# Design review: a minibinder for a Saliceae lipid transfer protein-like domain

The starting design is a helical minibinder of 92 residues, modelled against a bifunctional inhibitor/plant lipid transfer protein/seed storage helical domain-containing protein from Saliceae. All structures and binding outcomes here come from prediction, not measurement.

Target: MARIVGFLILAISAQAMAKFDVDPHQCQVIFDNFPYCMDFLIGSNDWPSSQCCQRVYDFNALAEHGMGPRAICECIEIIIRTIPMKLRADRISDLPVRCNTHLSFPISEYMDCSSIN

Starting design: MSEEEKKKLKKEFEEAAKKTKEFAKEHNDPAAKIKNLVLQILPKLIELGLEDDEEIEKEVKKQVKKISKKEGFDEDEELILKRGVEFVLKML

Co-folded model of the target and the binder:
């Protein structure tokens, strides 16, 4: 319950975005499952939970065999730009290592999906 | 959640809402506008102190629908707003 107290203000950086390019109904699986990784990614926990790691595996599968990496990028961009929390770049780099996997989808501290084909 | 934690979260959400409101208005940024609205809704939900998942879901839908109507949001914008509120609630 209190695991995000003190992290909310860190994410209030203002970032401009012209419009949403992806149909958000196609993002429902991303919206529902990305939160499992947030406590690790914002720094409130030192290790990703098993639930987080499972969702990384699922997102890899979606990127490789389903939605494709650009669509996942656009869904994550919506999340990052509409929530009051900031992902740490070091935690993004550590995520695949600590889950013993790879990333087949883009994720960064500041996302720009327009460069992805 | 303790009363002290509720008071601190409400204050943090309200401060963040002021900052994002100025940015969203100045830059006509739809994502920043939605972030501002998420930050406006969360203190209202925390103040009610609901603990039952069904009551929380009903109140989220009510607040999201009310704000979406006021702002003239289409179906996609309303969904993104609802999702943002639900996302932060999962983190609490």
């Amino acid at each position: 319950m209190a695991r995000i107290v003190g992290f909310l203000i860190l994410a209030i950086s203002a970032q401009a975005m012209a419009k949403f390019d992806v149909d958000p109904h196609q993002c429902q699986v991303i919206f529902d499952n990305f939160p499992y990784c947030m406590d690790f990614l914002i720094g409130s926990n030192d290790w990703p939970s098993s639930q987080c790691c499972q969702r990384v595996y699922d997102f890899n599968a979606l990127a490789e065999h389903g939605m494709g990496p650009r669509a996942i990028c656009e869904c994550i961009e919506i999340i990052i730009r509409t929530i009051p929390m900031k992902l740490r770049a070091d935690r993004i780099s550590d995520l695949p290592v600590r889950c013993n996997t790879h990333l087949s989808f883009p994720i960064s501290e500041y996302m720009d999906c327009s460069s992805i084909n | 959640m303790s009363e002290e934690e509720k008071k601190k979260l409400k204050k943090e959400f309200e401060e963040a809402a002021k900052k994002t409101k100025e940015f969203a208005k100045e830059h006509n940024d739809p994502a920043a506008k939605i972030k501002n609205l998420v930050l406006q809704i969360l203190p209202k939900l925390i103040e009610l102190g609901l603990e039952d998942d069904e009551e929380i879901e009903k109140e989220v839908k009510k607040q999201v629908k009310k704000i979406s109507k006021k702002e003239g949001f289409d179906e996609d914008e309303e969904l993104i707003l609802k999702r943002g509120v639900e996302f932060v609630l999962k983190m609490l």

The binder's helix 2 lies against target M17, F20 and the stretch from R81 to P84. Its helix 4 runs from target P24 and H25, past F31, to a nonpolar patch that includes P35, M38 and M85. Helix 1 touches target V5 and L8. Each mutant is compared with the incumbent, the best design so far, which stays in place unless beaten.

1. Predicted binding after I34V is far worse than the incumbent's. In helix 2, the binder's I34 rests on target F20 and T82, while the valine mutant finds no reliable placement. Valine is only one carbon smaller, so the fit here may be exacting.

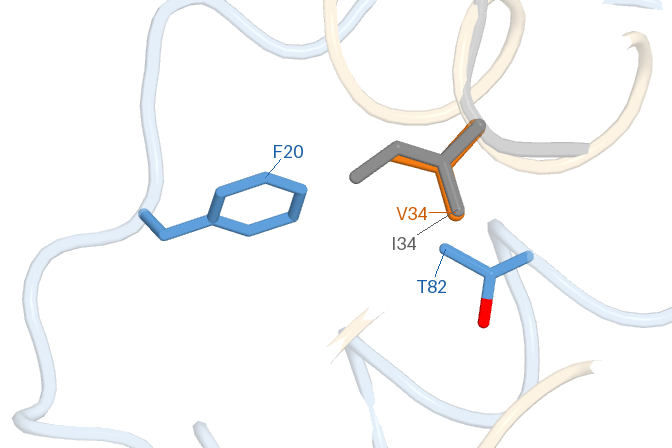
I34V overlaid on the earlier pose near target F20 and T82, with the old side chain gray, the new one orange and target residues blue. Dashes in these pictures mark polar contacts in a single prediction; the text goes by what most predictions agree on, which may be fewer bonds.

2. E12A against the incumbent: much weaker in the prediction. The binder's E12, in helix 1, only grazes target G6 and L8, yet with alanine the docking becomes uncertain. Such light contacts do not explain the loss.

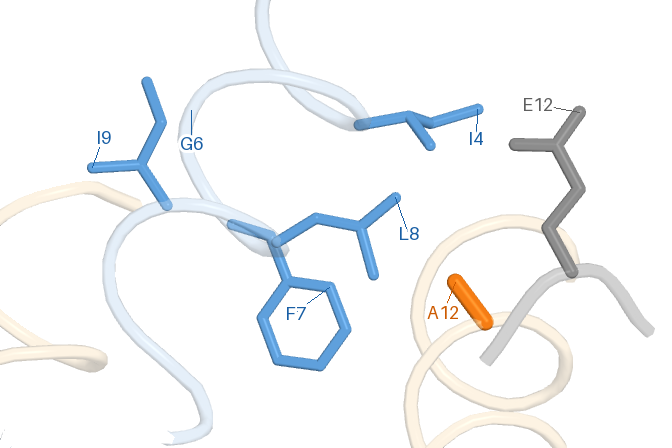
E12A with target residues G6 to I9.

3. Built into the incumbent, A31L is predicted to tighten binding. At this helix 2 position, leucine keeps alanine's contacts with target M17, F20 and R81 and also reaches T82, although binder I34 and I80 come away from F20. The larger nonpolar side chain probably fills space that alanine leaves open. A31L is carried forward.

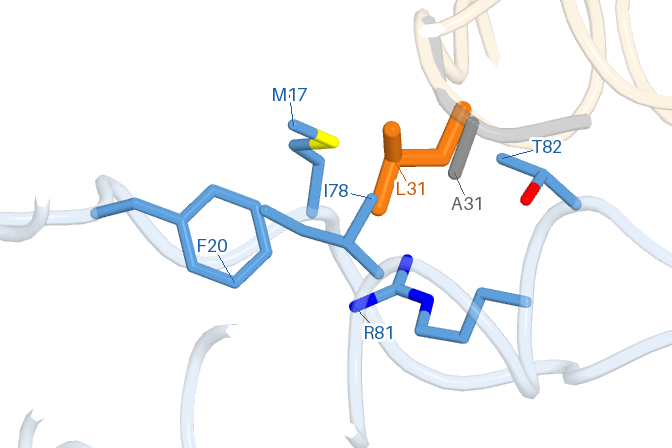
A31L among target M17, F20, I78, R81 and T82.

4. With D29Q, modelled binding falls far below the incumbent's. In the loop before helix 2, the binder's D29 now forms a salt bridge with target R81, whereas neutral glutamine holds no lasting contact. Binder K35 gains a hydrogen bond to the backbone of target I83, which apparently cannot replace the charge pair.

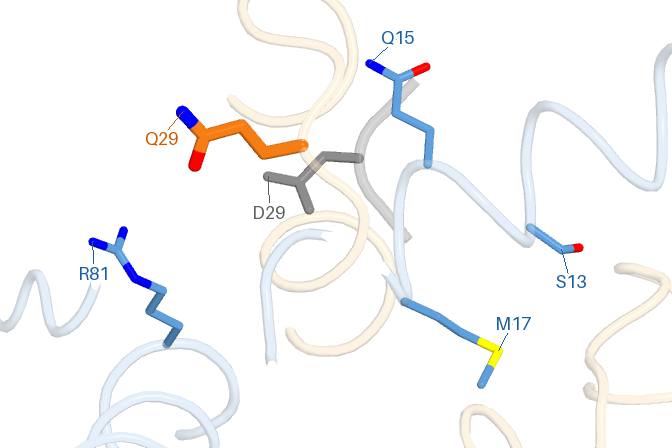
D29Q near target S13, Q15, M17 and R81.

5. R83E versus the incumbent: predicted to be much weaker. The binder's R83, in helix 4, lies on target F31 and pairs with target D32. The mutant has no dependable pose, plausibly because glutamate puts a negative charge beside that aspartate.

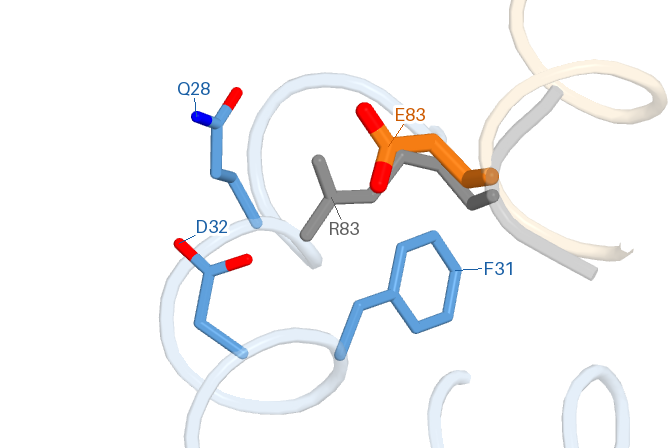
R83E overlaid on the earlier pose, with target Q28, F31 and D32.

6. E12F is expected to loosen binding sharply. The binder's E12 has no persistent target contact in this incumbent, but phenylalanine leaves the complex poorly defined. With both small and large nonpolar replacements faring badly, glutamate may matter to the binder's own helix 1, though the contacts cannot show this.

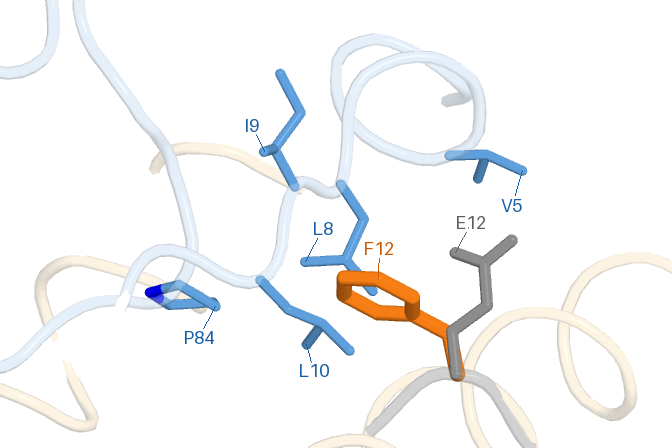
E12F overlaid on the earlier pose, near target V5, L8, I9, L10 and P84.

7. Computed binding after L31E is far poorer than the incumbent's. The binder's leucine sits against target M17, F20, R81 and T82, and glutamate yields no convincing pose. Burying a charge among these largely nonpolar contacts probably costs more than nearby R81 can repay.

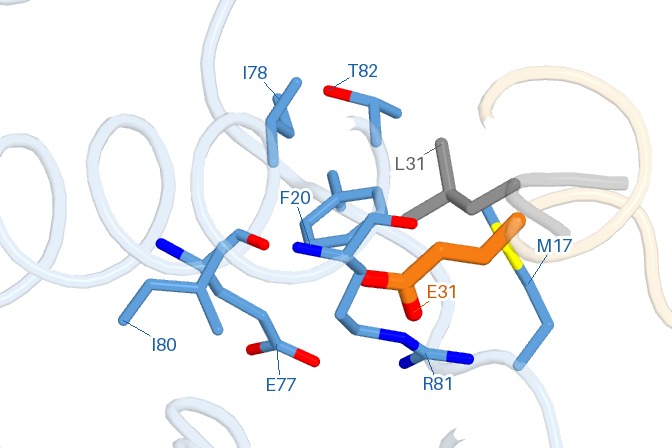
L31E overlaid on the earlier pose, with target M17, F20, I78, R81 and T82.

8. D29L against the incumbent: far weaker, as modelled. Leucine cannot make the loop's salt bridge to target R81, and the binder's placement becomes unreliable. Since polar glutamine also fares badly, the negative charge is probably what this position needs.

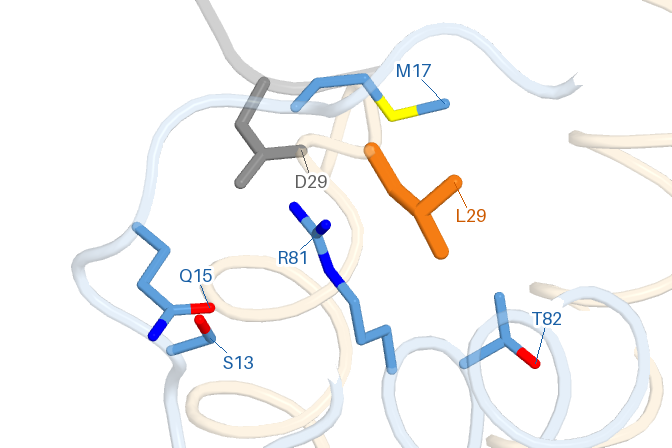
D29L overlaid on the earlier pose, near target Q15, M17, R81 and T82.

9. Introducing F87H greatly loosens predicted binding. From helix 4, the binder's F87 fills a hydrophobic hollow lined by target F34, P35, M38, I79, I83 and M85. The histidine mutant does not dock convincingly, perhaps because its ring nitrogens lack hydrogen-bond partners there.

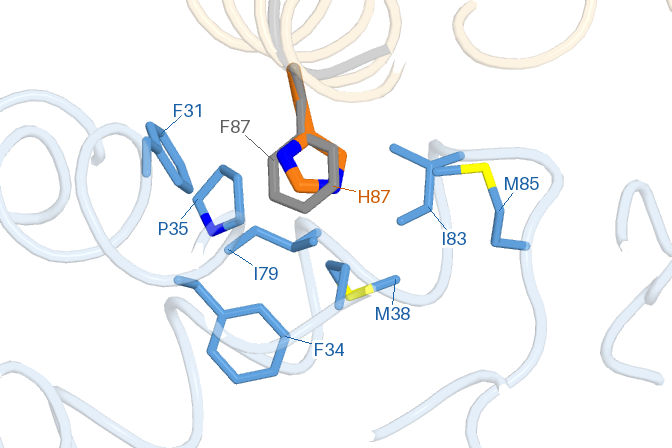
F87H overlaid on the earlier pose, among target F34, P35, M38, I79, I83 and M85.

10. Predicted binding after I80V is on par with the incumbent's. In helix 4, valine keeps isoleucine's contacts with target P24 and I78 and also touches M17. This site seems to accept a slightly smaller branched side chain, but the change is not kept.

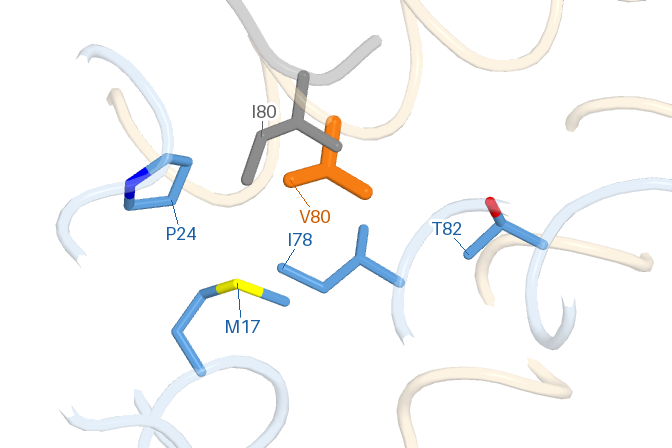
I80V with target M17, P24, I78 and T82.

11. L79Y versus the incumbent: stronger in the model. Tyrosine retains this helix 4 position's contacts with target P24 and H25 and extends to F31, and its broad ring probably covers that surface better than leucine does. Binder E75 also meets target H25, while binder L31 loses target T82 and binder F87 loses target M85. L79Y joins A31L in the incumbent.

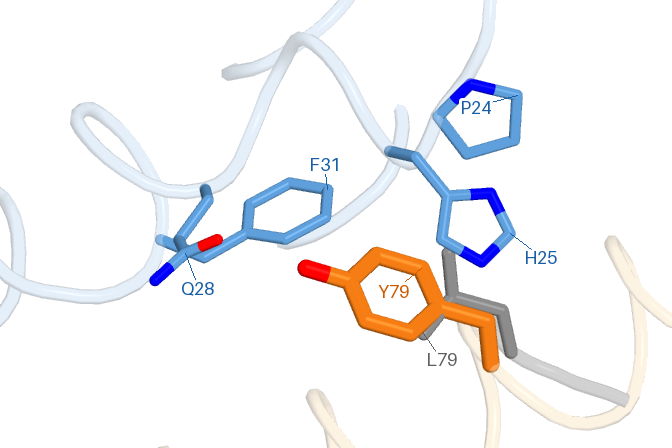
L79Y beside target P24, H25, Q28 and F31.

12. F87I is predicted to preserve binding. Isoleucine holds target P35, I79 and I83 but gives up F34 and M38. Binder L31 and K35 pick up target T82 and P84 respectively, while binder K90 loses target P35 and its hydrogen bond to the D32 backbone. The hollow apparently does not require a ring, though the incumbent keeps F87.

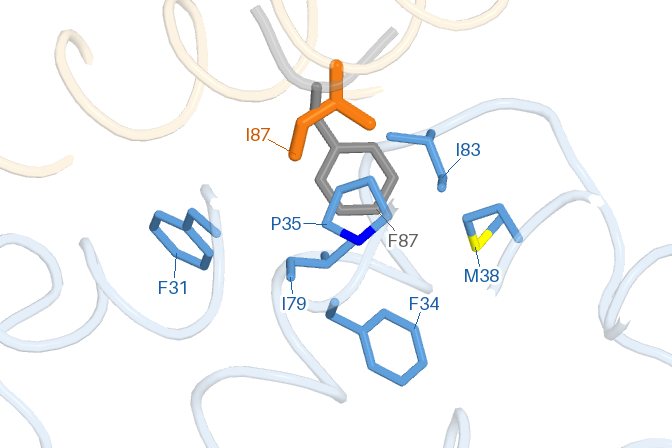
F87I among target F31, F34, P35, M38, I79 and I83.

13. After Y79Q, expected binding is far worse than the incumbent's. The binder's tyrosine spans target P24, H25 and F31, whereas glutamine leaves the pose in doubt. Both leucine and tyrosine offer a sizeable nonpolar face, which a flexible amide presumably cannot replace.

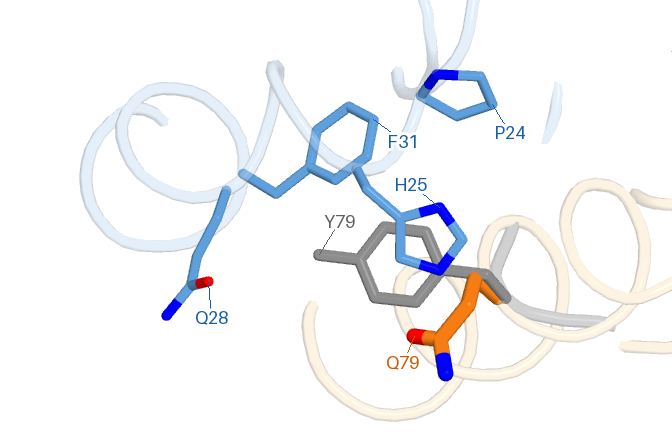
Y79Q overlaid on the earlier pose, with target P24, H25, Q28 and F31.

14. F87M against the incumbent: about equivalent in the prediction. Methionine keeps target P35, I79 and I83 and trades F34 and M38 for F31, while binder L31 regains target T82. Taken with isoleucine and histidine, this suggests that hydrophobicity matters more here than exact shape. F87 stays.

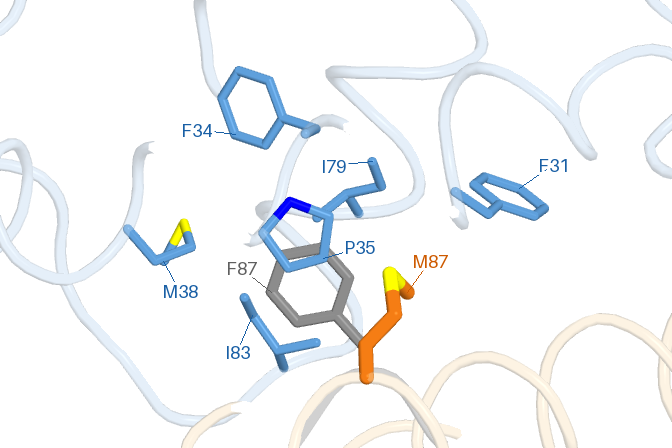
F87M among target F31, F34, P35, M38, I79 and I83.

15. Placed in the incumbent, M91V tightens modelled binding. Near the end of helix 4, valine keeps methionine's contacts with target M38 and M85 and adds P35. A compact, less flexible side chain may seat more snugly on this patch. M91V is carried forward with A31L and L79Y.

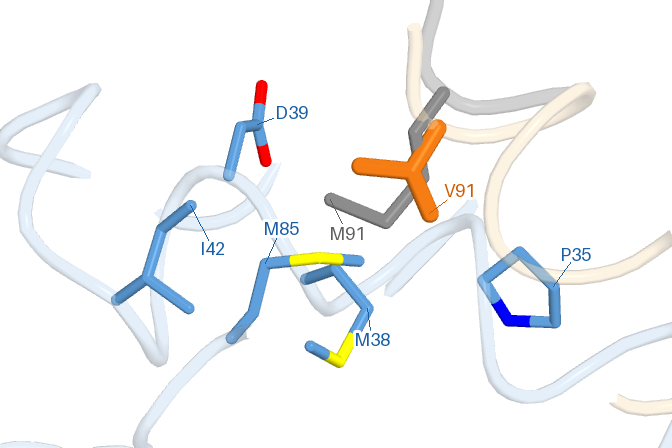
M91V with target P35, M38, D39, I42 and M85.

16. Computed binding after R83N roughly matches the incumbent's. Asparagine still touches target F31 but loses the salt bridge to D32. Binder K90 forms that bridge instead, giving up its hydrogen bond to the D32 backbone and its contact with target Y36. Binder Y79 gains a hydrogen bond to target Q28, and binder L31 touches target T82. These shifts may explain why a neutral residue is tolerated where glutamate is not. R83 stays.

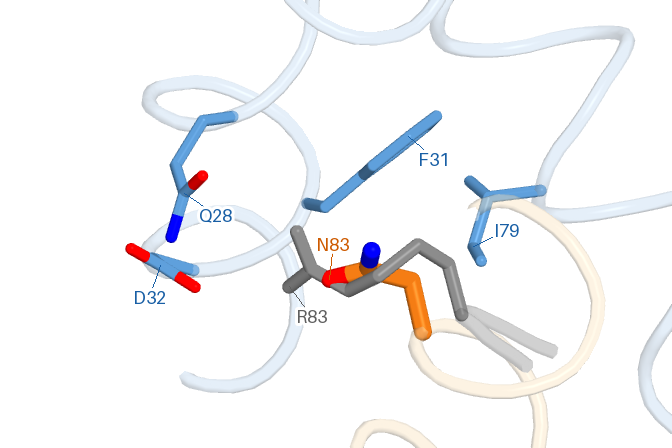
R83N near target Q28, F31, D32 and I79.

17. P30I versus the incumbent: predicted to be far weaker. The binder's P30 opens helix 2 and touches target A16, and with isoleucine no trustworthy pose emerges. Proline's rigidity may set the turn that positions its neighbours, D29 and L31.

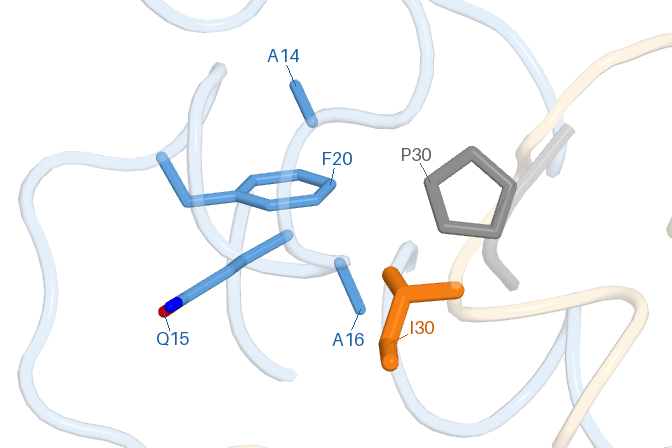
P30I overlaid on the earlier pose, near target A14, Q15, A16 and F20.

18. L81V leaves predicted binding about where it was. Neither leucine nor valine at this helix 4 position makes lasting contact with the target, which fits the neutral outcome. The change is not kept.

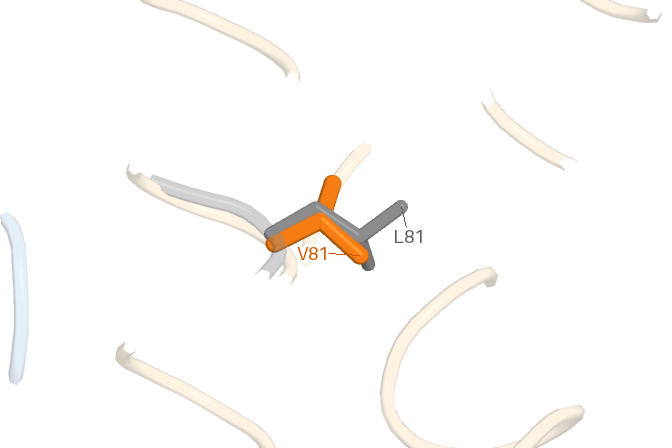
L81V, with no target residue close enough to be drawn.

19. Modelled binding after I34Y is far worse than the incumbent's. Tyrosine touches target T82, as isoleucine does, but binder F13 loses target P84 and binder L31 loses target I78. The bulky ring may push the surfaces apart. As the smaller valine also fares badly, this helix 2 site seems to need something close to isoleucine's size and shape.

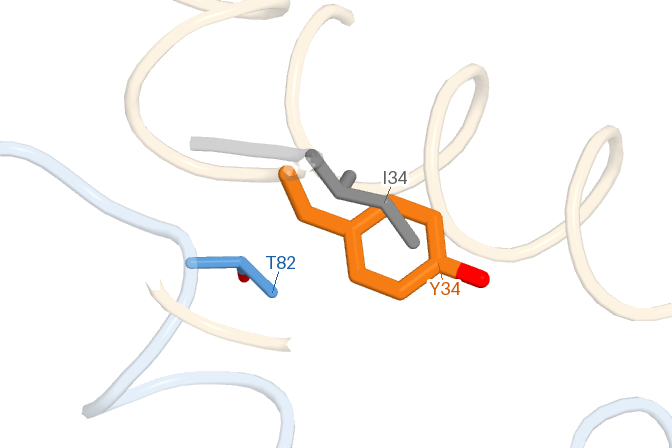
I34Y beside target T82, with the old binder overlaid on the new pose.

The best design overall carries A31L, L79Y and M91V. It is predicted to bind far better than the start, and its interface is modelled with confidence.

Final design: MSEEEKKKLKKEFEEAAKKTKEFAKEHNDPLAKIKNLVLQILPKLIELGLEDDEEIEKEVKKQVKKISKKEGFDEDEEYILKRGVEFVLKVL

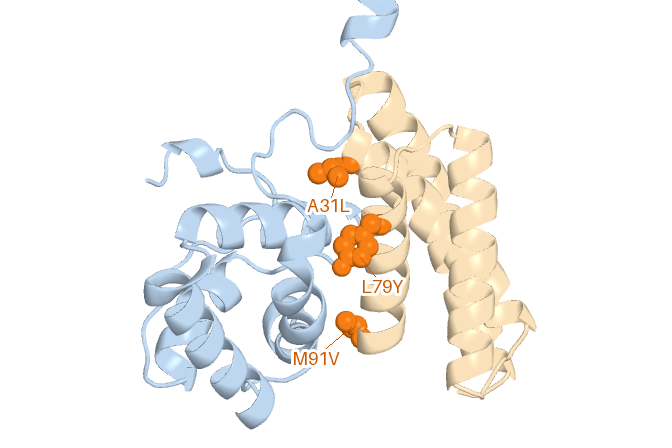
The final complex, with the target pale blue, the binder pale orange and the changed side chains as orange spheres.

For this target, the predictions favor nonpolar packing from helices 2 and 4, supported by a salt bridge from the loop. On helix 2, they favor leucine at binder position 31, against target F20, I78 and R81, and isoleucine at 34, against target T82. Just before these, binder D29 pairs with target R81, and binder P30 is worth keeping.

On helix 4, they favor tyrosine at binder position 79, across target P24, H25 and F31, and valine at 91, against target P35, M38 and M85. Binder position 87 needs a hydrophobic side chain, with phenylalanine, isoleucine and methionine about equal. Position 80 accepts isoleucine or valine, and position 83, facing target D32, accepts arginine or asparagine.

The predictions argue against an acid at binder position 31 or 83, glutamine at 79, histidine at 87, resizing I34 and removing the charge of D29. They also favor leaving binder E12 alone, although its contacts do not say why.